The surface this nanobody covers on the ribosomal silencing factor RsfS from Nitrospirales spans a set of strands, a helical stretch and neighbouring loops, with both hydrophobic and acidic side chains. All structures and binding effects here are computed estimates that experiments would have to confirm.

Target: MNPRSKALEAAQAAIETKARDIVIFEVGELTTIADYMVICSAQSHRQVQAVMRHVENRLKNLKTLPQSIEGTEAAVWILMDYGDIMVHIFTNDIREYYGLDSVWGDAPSQVFENEPSTMAAGRTMG

Starting nanobody: QVQLQESGGGSVQAGGSLKLSCAASGRTSSILSTGWFRQAPGQDREFVATILKGGYTEYADSVKGRFTISRDNAKNTGYLQMNSLKPEDTAVYYCAAGIVPYLSRVAYALYWGQGTQVTVSS

The predicted pose of the binder on its target:
């Protein structure tokens, strides 16, 4: 499975486990670490772990295994390393504290909405 | 865009101590973790210690209890206090910086220093 498809499947798993603020950054032109970074938030350490398990299971069913998973005990920031993609799962406060999104602010990105219907229609500013 | 410069290496007898420093300059706001790796002649570069901006630390088993990593965020400088040094600790020590919670692999490093030699004689 190509890197972009892996990133999209991981984002879909995050949607299914009700993660928020799901973003894929296309970072392959900026770094050798990965081609894509998937970043999402959960409201608790238990939800962070649930998102991680669902991403792992979904990708495992597509014959894709992580090279490593780090941060699972504290579960405030989990890194799932698949080689060509990395999945970052944060609690909301830890995501804001570290500001990982701004590190990749120059990279192309795609935002995913966690809506019950298909596409979110408009947002209130502020 | 980030430069790392190590200092504090040198020679010491077994049982002695050294403190390494890693000064970061440039766009340091993009660095969330720093770490130390070491390489003995003919060996692969191996993880020693890492520290996340918020203070979380991790150590290789071979240095736990003897080495302490720390960071002064105001000075953008990391430190590695090495106590109870053994001849097996002899290596070139490299400072590294990245954006992962555990900078435990060479592949995770975005930036590297030039290295500083540590020699521990018996």
């Amino acid at each position: 499975m190509n890197p972009r498809s892996k990133a999209l499947e991981a984002a879909q798993a995050a949607i299914e486990t009700k993660a928020r603020d799901i973003v894929i950054f296309e970072v392959g032109e900026l770094t050798t670490i990965a081609d894509y970074m998937v970043i999402c938030s959960a409201q608790s350490h238990r939800q962070v772990q649930a998102v991680m398990r669902h991403v792992e299971n979904r990708l495992k069913n597509l014959k894709t295994l992580p090279q490593s998973i780090e941060g699972t005990e504290a579960a405030v920031w989990i890194l799932m390393d698949y080689g060509d993609i990395m999945v970052h799962i944060f609690t909301n406060d830890i995501r804001e504290y570290y500001g990982l999104d701004s590190v990749w602010g120059d990279a192309p990105s795609q935002v995913f909405e966690n809506e019950p219907s298909t596409m979110a229609a408009g947002r209130t500013m502020g | 865009q980030v430069q790392l410069q190590e200092s504090g290496g040198g020679s010491v007898q077994a049982g002695g101590s050294l403190k390494l420093s890693c000064a970061a300059s440039g766009r340091t706001s993009s660095i969330l973790s720093t770490g130390w790796f070491r390489q003995a002649p003919g060996q692969d570069r191996e993880f020693v210690a890492t520290i996340l901006k918020g203070g979380y630390t991790e150590y290789a088993d071979s240095v736990k209890g003897r080495f302490t990593i720390s960071r002064d965020n105001a000075k953008n400088t990391g430190y590695l206090q090495m106590n109870s040094l053994k001849p097996e600790d002899t290596a070139v020590y490299y400072c590294a910086a990245g954006i992962v919670p555990y900078l435990s692999r060479v592949a995770y490093a975005l930036y590297w220093g030039q290295g500083t030699q540590v020699t521990v004689s018996s």

Numbering is sequential along each chain rather than by an antibody scheme. Every swap is in the binder, and each trial is made from and compared with the best design so far.

In trial 1, the predicted interaction between the target and the Ala107Ile variant suffers. Ala107, in CDR3, only grazes target Ile33. The variant has no reliable pose, so contacts cannot explain the loss, though a bulky, branched side chain may fit poorly here.

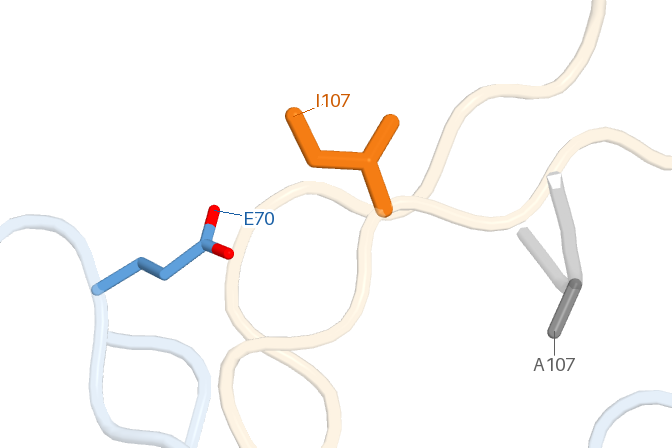
Ala107Ile laid onto the earlier design's pose near target Glu70, with the old side chain gray, the new one orange and target residues blue. Only one of the repeated predictions is pictured each time, with dashes for its possible hydrogen bonds; the text counts only contacts that most of the models share.

Trial 2 checks Ile99Gly + Tyr108Ala in CDR3, and the pair looks like a downgrade in predicted binding. Ile99 rests against target Leu100, Val103 and Trp104, while Tyr108 hydrogen-bonds to target Ser68 and Asp81 and leans on Met86. Both swaps strip away contacting atoms, which may be why no dependable pose emerges.

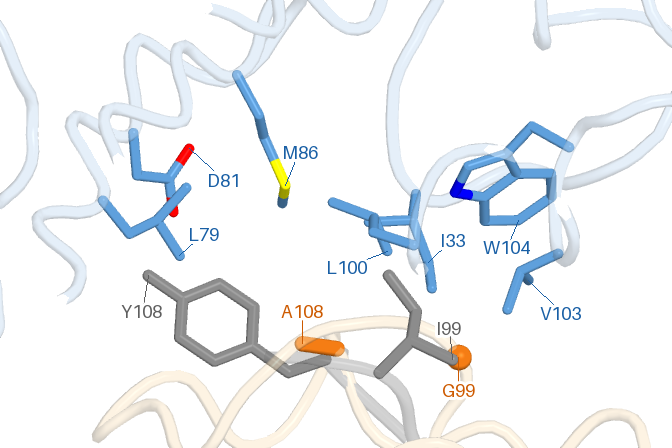
Ile99Gly + Tyr108Ala, with target Ile33, Asp81, Met86, Leu100, Val103 and Trp104.

Introduce Arg105Gln + Tyr108Lys in trial 3 and what you get is a decline in predicted binding. Glutamine cannot reproduce the salt bridge from CDR3's Arg105 to target Asp81, and lysine lacks the tyrosine's ring and hydroxyl. Either could matter, but the variant cannot be placed with confidence.

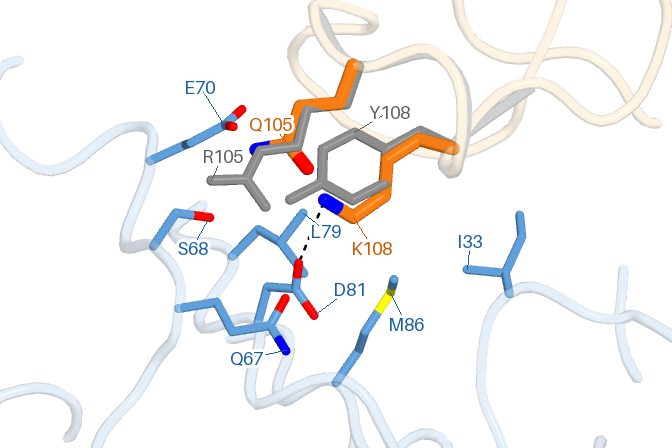
Arg105Gln + Tyr108Lys, with target Ser68, Glu70, Asp81 and Met86.

Trial 4, Leu32Phe + Leu52Phe, is predicted to impair binding. Leu32 in CDR1 touches target Tyr98 and Leu100, and Leu52 in CDR2 touches target Trp77 and Tyr98. The larger rings might crowd this aromatic patch, though the pose is too uncertain to tell. The starting design stays in place.

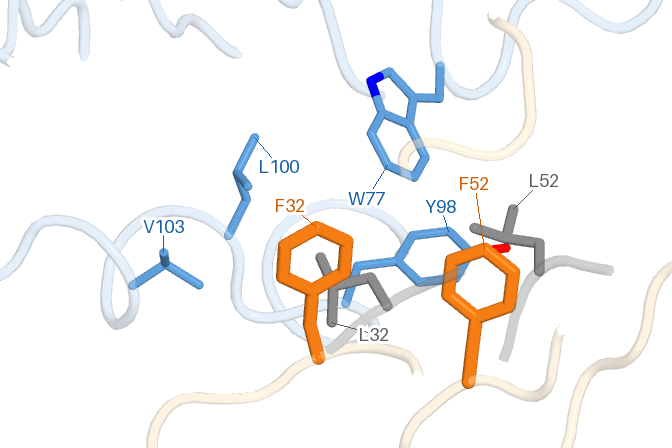
Leu32Phe + Leu52Phe, with target Trp77, Tyr98, Leu100 and Val103.

For trial 5, the prediction is that Ala107Arg strengthens binding. Where alanine hardly reaches the target, arginine forms a salt bridge with its Asp81 and a hydrogen bond to its Ile33 backbone. Given isoleucine's result, the gain probably comes from reach, charge and hydrogen bonding rather than bulk alone. Arg107 is carried forward.

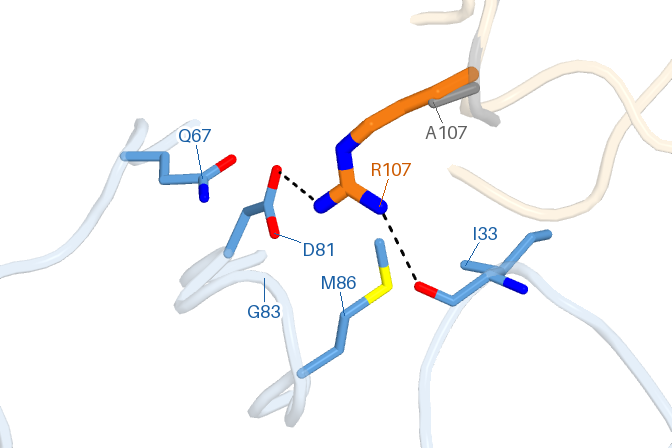
Ala107Arg, with target Ile33, Asp81 and Gly83.

Where Ser30Arg + Ile99Pro is made, in trial 6, the binder's predicted affinity climbs. Ser30 in CDR1 just brushes target Val103, whereas arginine lies along target Leu30 and Trp104 and pairs its charged tip with Asp106. Pro99 keeps target Trp104, trades Leu100 for Ile33, and may stiffen CDR3. Binder Tyr102 and Arg105 also gain contacts, while Leu52 and Pro101 lose some. Both swaps are kept, with their separate shares unknown.

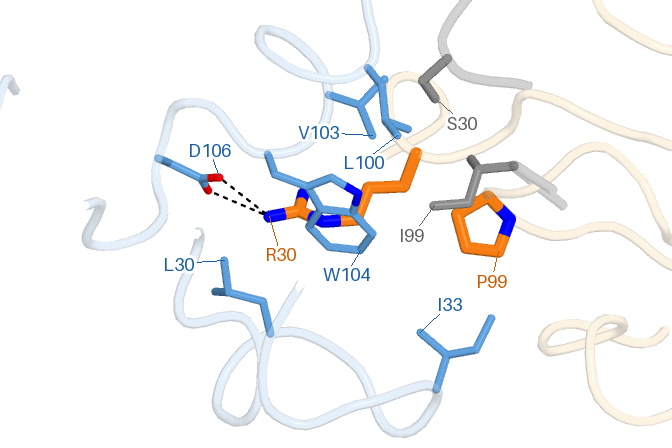
Ser30Arg + Ile99Pro, with target Leu30, Ile33, Trp104 and Asp106.

In trial 7, the modelled interaction with the Pro99Asn + Arg107Lys variant suffers. Polar asparagine only skims the target, giving up proline's fit against Ile33 and Trp104. Lysine keeps the salt bridge to target Asp81 but loses the hydrogen bonds that arginine's forked tip now makes to the Ile33 and Gly83 backbone. Either loss could be responsible.

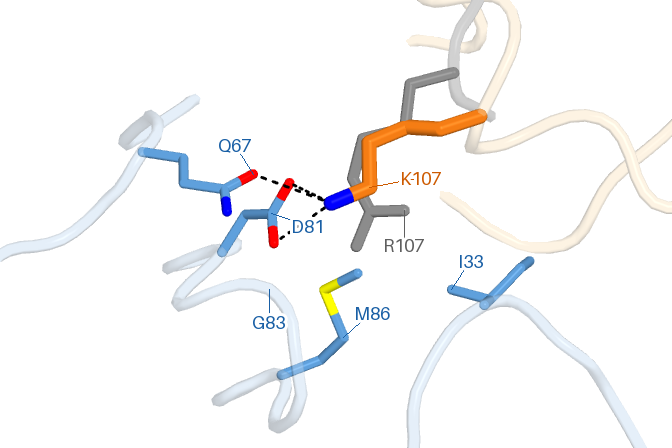
Arg107Lys, with target Ile33, Asp81 and Gly83.

Trial 8 checks Gly54Tyr + Arg107Met, which looks like a large downgrade in computed binding. Gly54 in CDR2 sits at the edge of target Tyr97 and Tyr98, where a ring may not fit. Methionine offers neither arginine's charge nor its hydrogen-bond donors. No trustworthy pose remains to separate these possibilities.

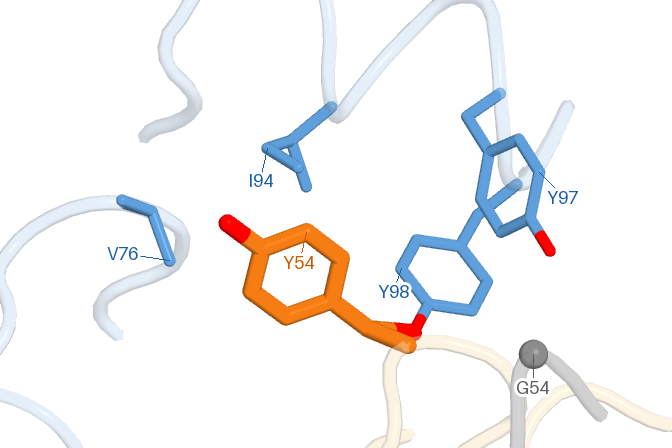
Gly54Tyr, with target Tyr97 and Tyr98.

Introduce Leu32Trp in trial 9 and the result is a decline in predicted binding. Leucine's contacts here are by now faint, and tryptophan presses more fully against target Trp77, Tyr98 and Val103. Binder Arg27 and Arg30 gain polar contacts too, although Val100 leaves target Leu79. The contacts do not readily explain the decline, and Leu32 stays.

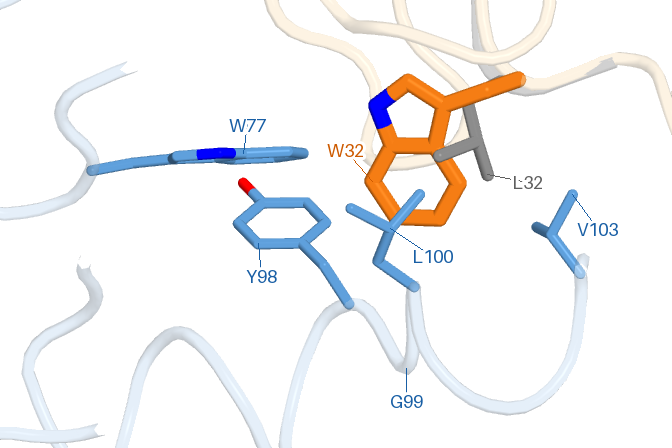
Leu32Trp, with target Trp77, Tyr98, Leu100 and Val103.

Trial 10, Leu52Ile, does not appreciably move predicted binding. Both isomers sit against target Tyr98, so their different branching seems to matter little. A salt bridge appears between binder Arg27 and target Asp106 without a net benefit, and the swap is not kept.

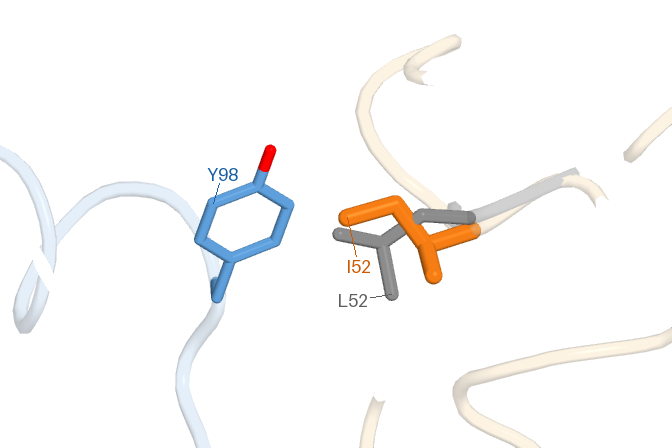
Leu52Ile, with target Tyr98.

For trial 11, the expectation is that Val100Ser + Arg107His greatly weakens binding. Val100 in CDR3 nestles against target Ile33 and Leu79, hydrophobic partners poorly suited to serine. Histidine is shorter than arginine and mostly neutral, so it is unlikely to preserve the bridge to target Asp81. Without a reliable pose, both reasons remain inferences.

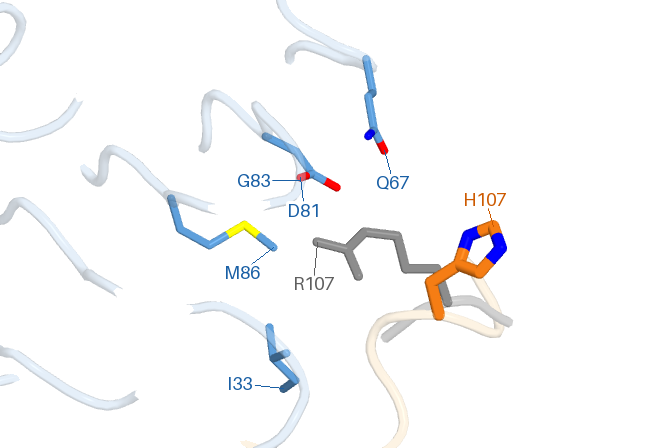
Arg107His, with target Ile33, Asp81 and Gly83.

Where Ser29Glu + Leu110Asp is made, in trial 12, predicted affinity climbs. Leu110 in CDR3 simply touches target Ile33. Aspartate keeps that contact and adds hydrogen bonds to target Thr31 and Thr32, including the Thr32 backbone. Glu29 in CDR1, like the serine before it, only grazes target Val103, but nearby Arg27 gains the bridge to target Asp106 and Arg30 bonds to the target's Leu30 backbone. Asp110 is the more visible contributor, though it is not isolated, and both swaps go forward.

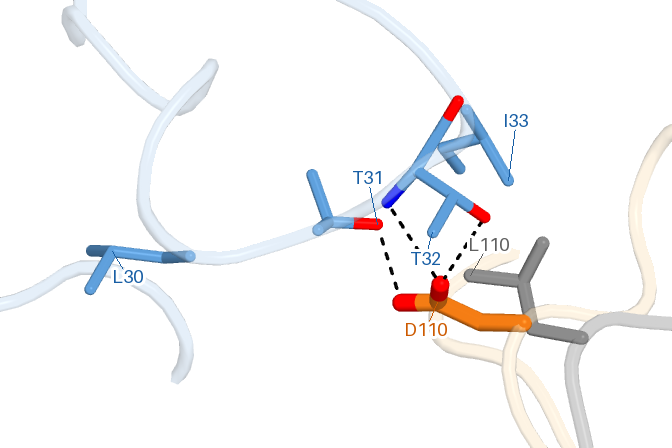
Leu110Asp, with target Thr31, Thr32 and Ile33.

In trial 13, the computed interaction with the Leu32Ile + Asp110Asn variant suffers. Ile32 keeps target Val103 and adds Trp77, but Asn110 retains only the hydrogen bond to target Thr31. A carboxylate may suit the threonine loop's donors better than a neutral amide, although the isoleucine could share the blame.

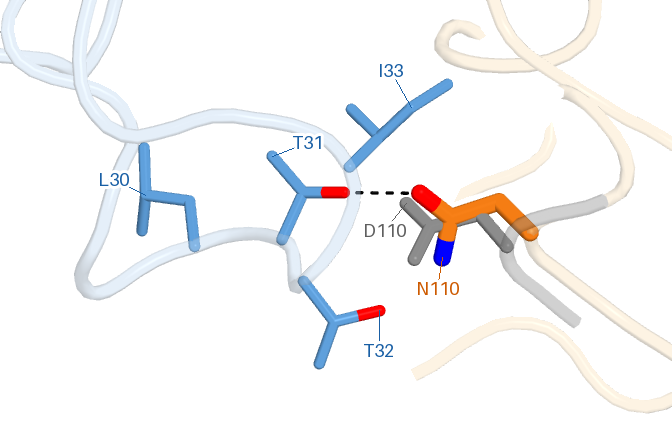
Asp110Asn, with target Thr31, Thr32 and Ile33.

Trial 14 checks Leu52Glu + Ala109Val, and it looks like an upgrade in predicted binding. Glutamate preserves leucine's contact with target Tyr98 and adds a hydrogen bond to it, while Val109 in CDR3, much like alanine, scarcely meets the target. Binder Lys53 gains a bond to the target's Tyr97 backbone, and Leu32 shifts from target Val103 to Trp77 and Tyr98. The polar additions plausibly help, though neither swap is tested alone. Both are retained.

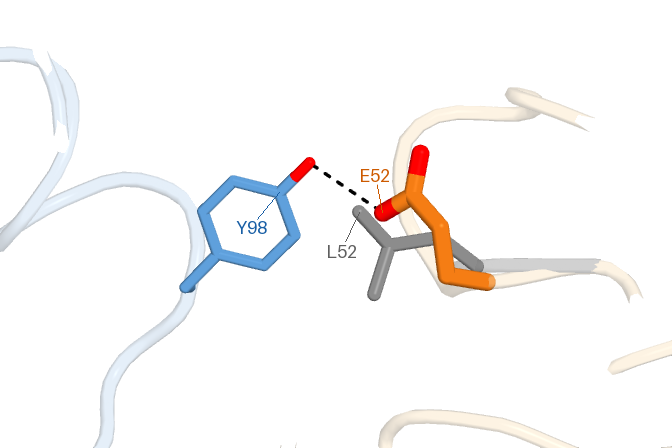
Leu52Glu, with target Tyr98.

Introduce Arg30Lys in trial 15 and what follows is a decline in predicted binding. Lysine holds the salt bridge to target Asp106 and bonds to the Val103 backbone, but loses arginine's close fit against Leu30, Val103 and Trp104. Binder Leu32 and Val100 also lose contacts. Positive charge alone appears insufficient, perhaps because arginine's flat tip supplies surface as well.

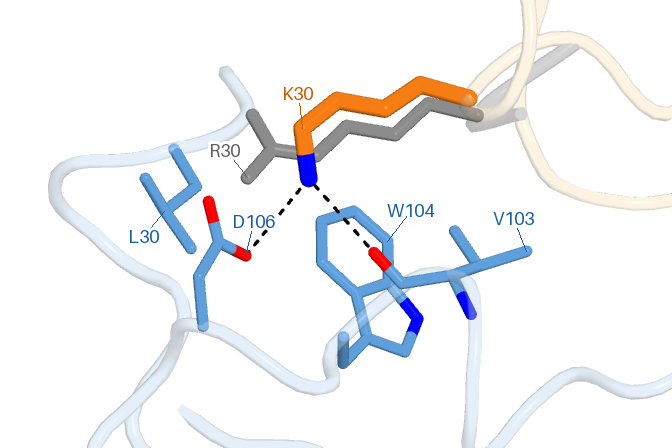
Arg30Lys, with target Leu30, Val103, Trp104 and Asp106.

Trial 16, Arg30Phe + Val100Ile, is predicted to impair binding. Phenylalanine covers target Val103 and Trp104 but gives up Leu30 and the Asp106 salt bridge. Ile100 exchanges target Leu79 for Trp77, and binder Leu32 again leaves target Trp77 and Tyr98. Together with the lysine result, this suggests that position 30 needs both charge and surface, though Ile100 may contribute to the loss.

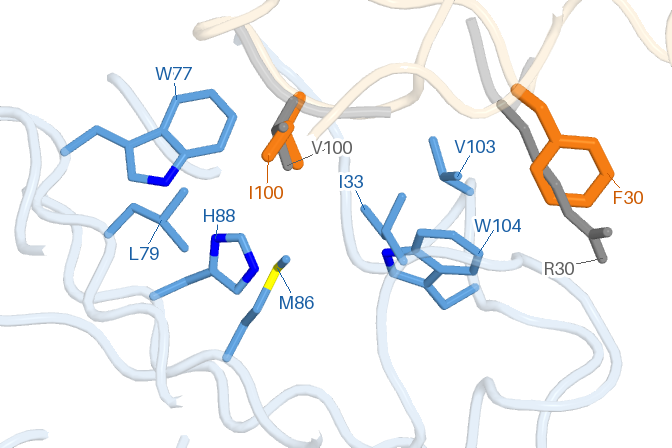
Arg30Phe + Val100Ile, with target Ile33, Trp77, Leu79, Val103 and Trp104.

The best design overall comes from trial 14 and carries Ser29Glu + Ser30Arg + Leu52Glu + Ile99Pro + Ala107Arg + Ala109Val + Leu110Asp. It is predicted to bind far better than the start, with a confidently modelled interface.

Final nanobody: QVQLQESGGGSVQAGGSLKLSCAASGRTERILSTGWFRQAPGQDREFVATIEKGGYTEYADSVKGRFTISRDNAKNTGYLQMNSLKPEDTAVYYCAAGPVPYLSRVRYVDYWGQGTQVTVSS

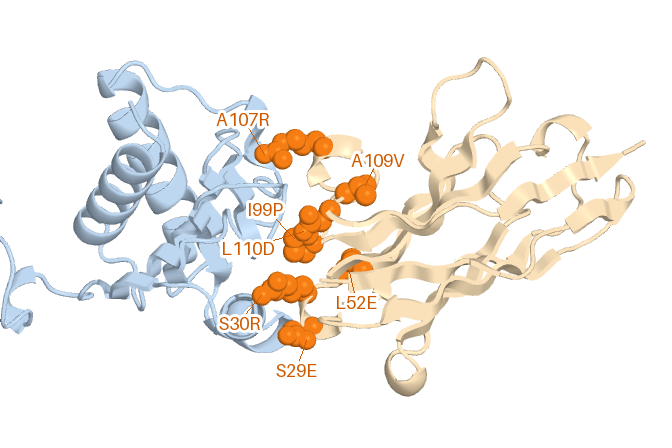
The whole final complex, with the target pale blue, the binder pale orange and the side chains that differ from the start as orange spheres.

The predictions favor a binder that covers this target's hydrophobic centre while pairing with the polar groups around it. Arginine is preferred at binder position 107, for target Asp81 and the nearby backbone, and at 30, for Asp106 and the patch around Trp104. Binder Arg27 and Arg105 add salt bridges to target Asp106 and Glu70. Carboxylates suit position 110, against target Thr31 and Thr32, and position 52, against Tyr98, though both arrive with companion swaps. In between, binder Leu32, Pro99, Val100, Pro101 and Tyr102 supply nonpolar surface for target Ile33, Trp77, Leu79, Tyr98 and Trp104, while Tyr108 offers a ring and hydroxyl to target Ser68, Asp81 and Met86.

The predictions argue against tryptophan at binder position 32, lysine at 30 and isoleucine at 107. On the weaker evidence of paired swaps, they also discourage added rings in CDR2, polar side chains at 99 or 100, asparagine at 110, and giving up Arg107 or Tyr108.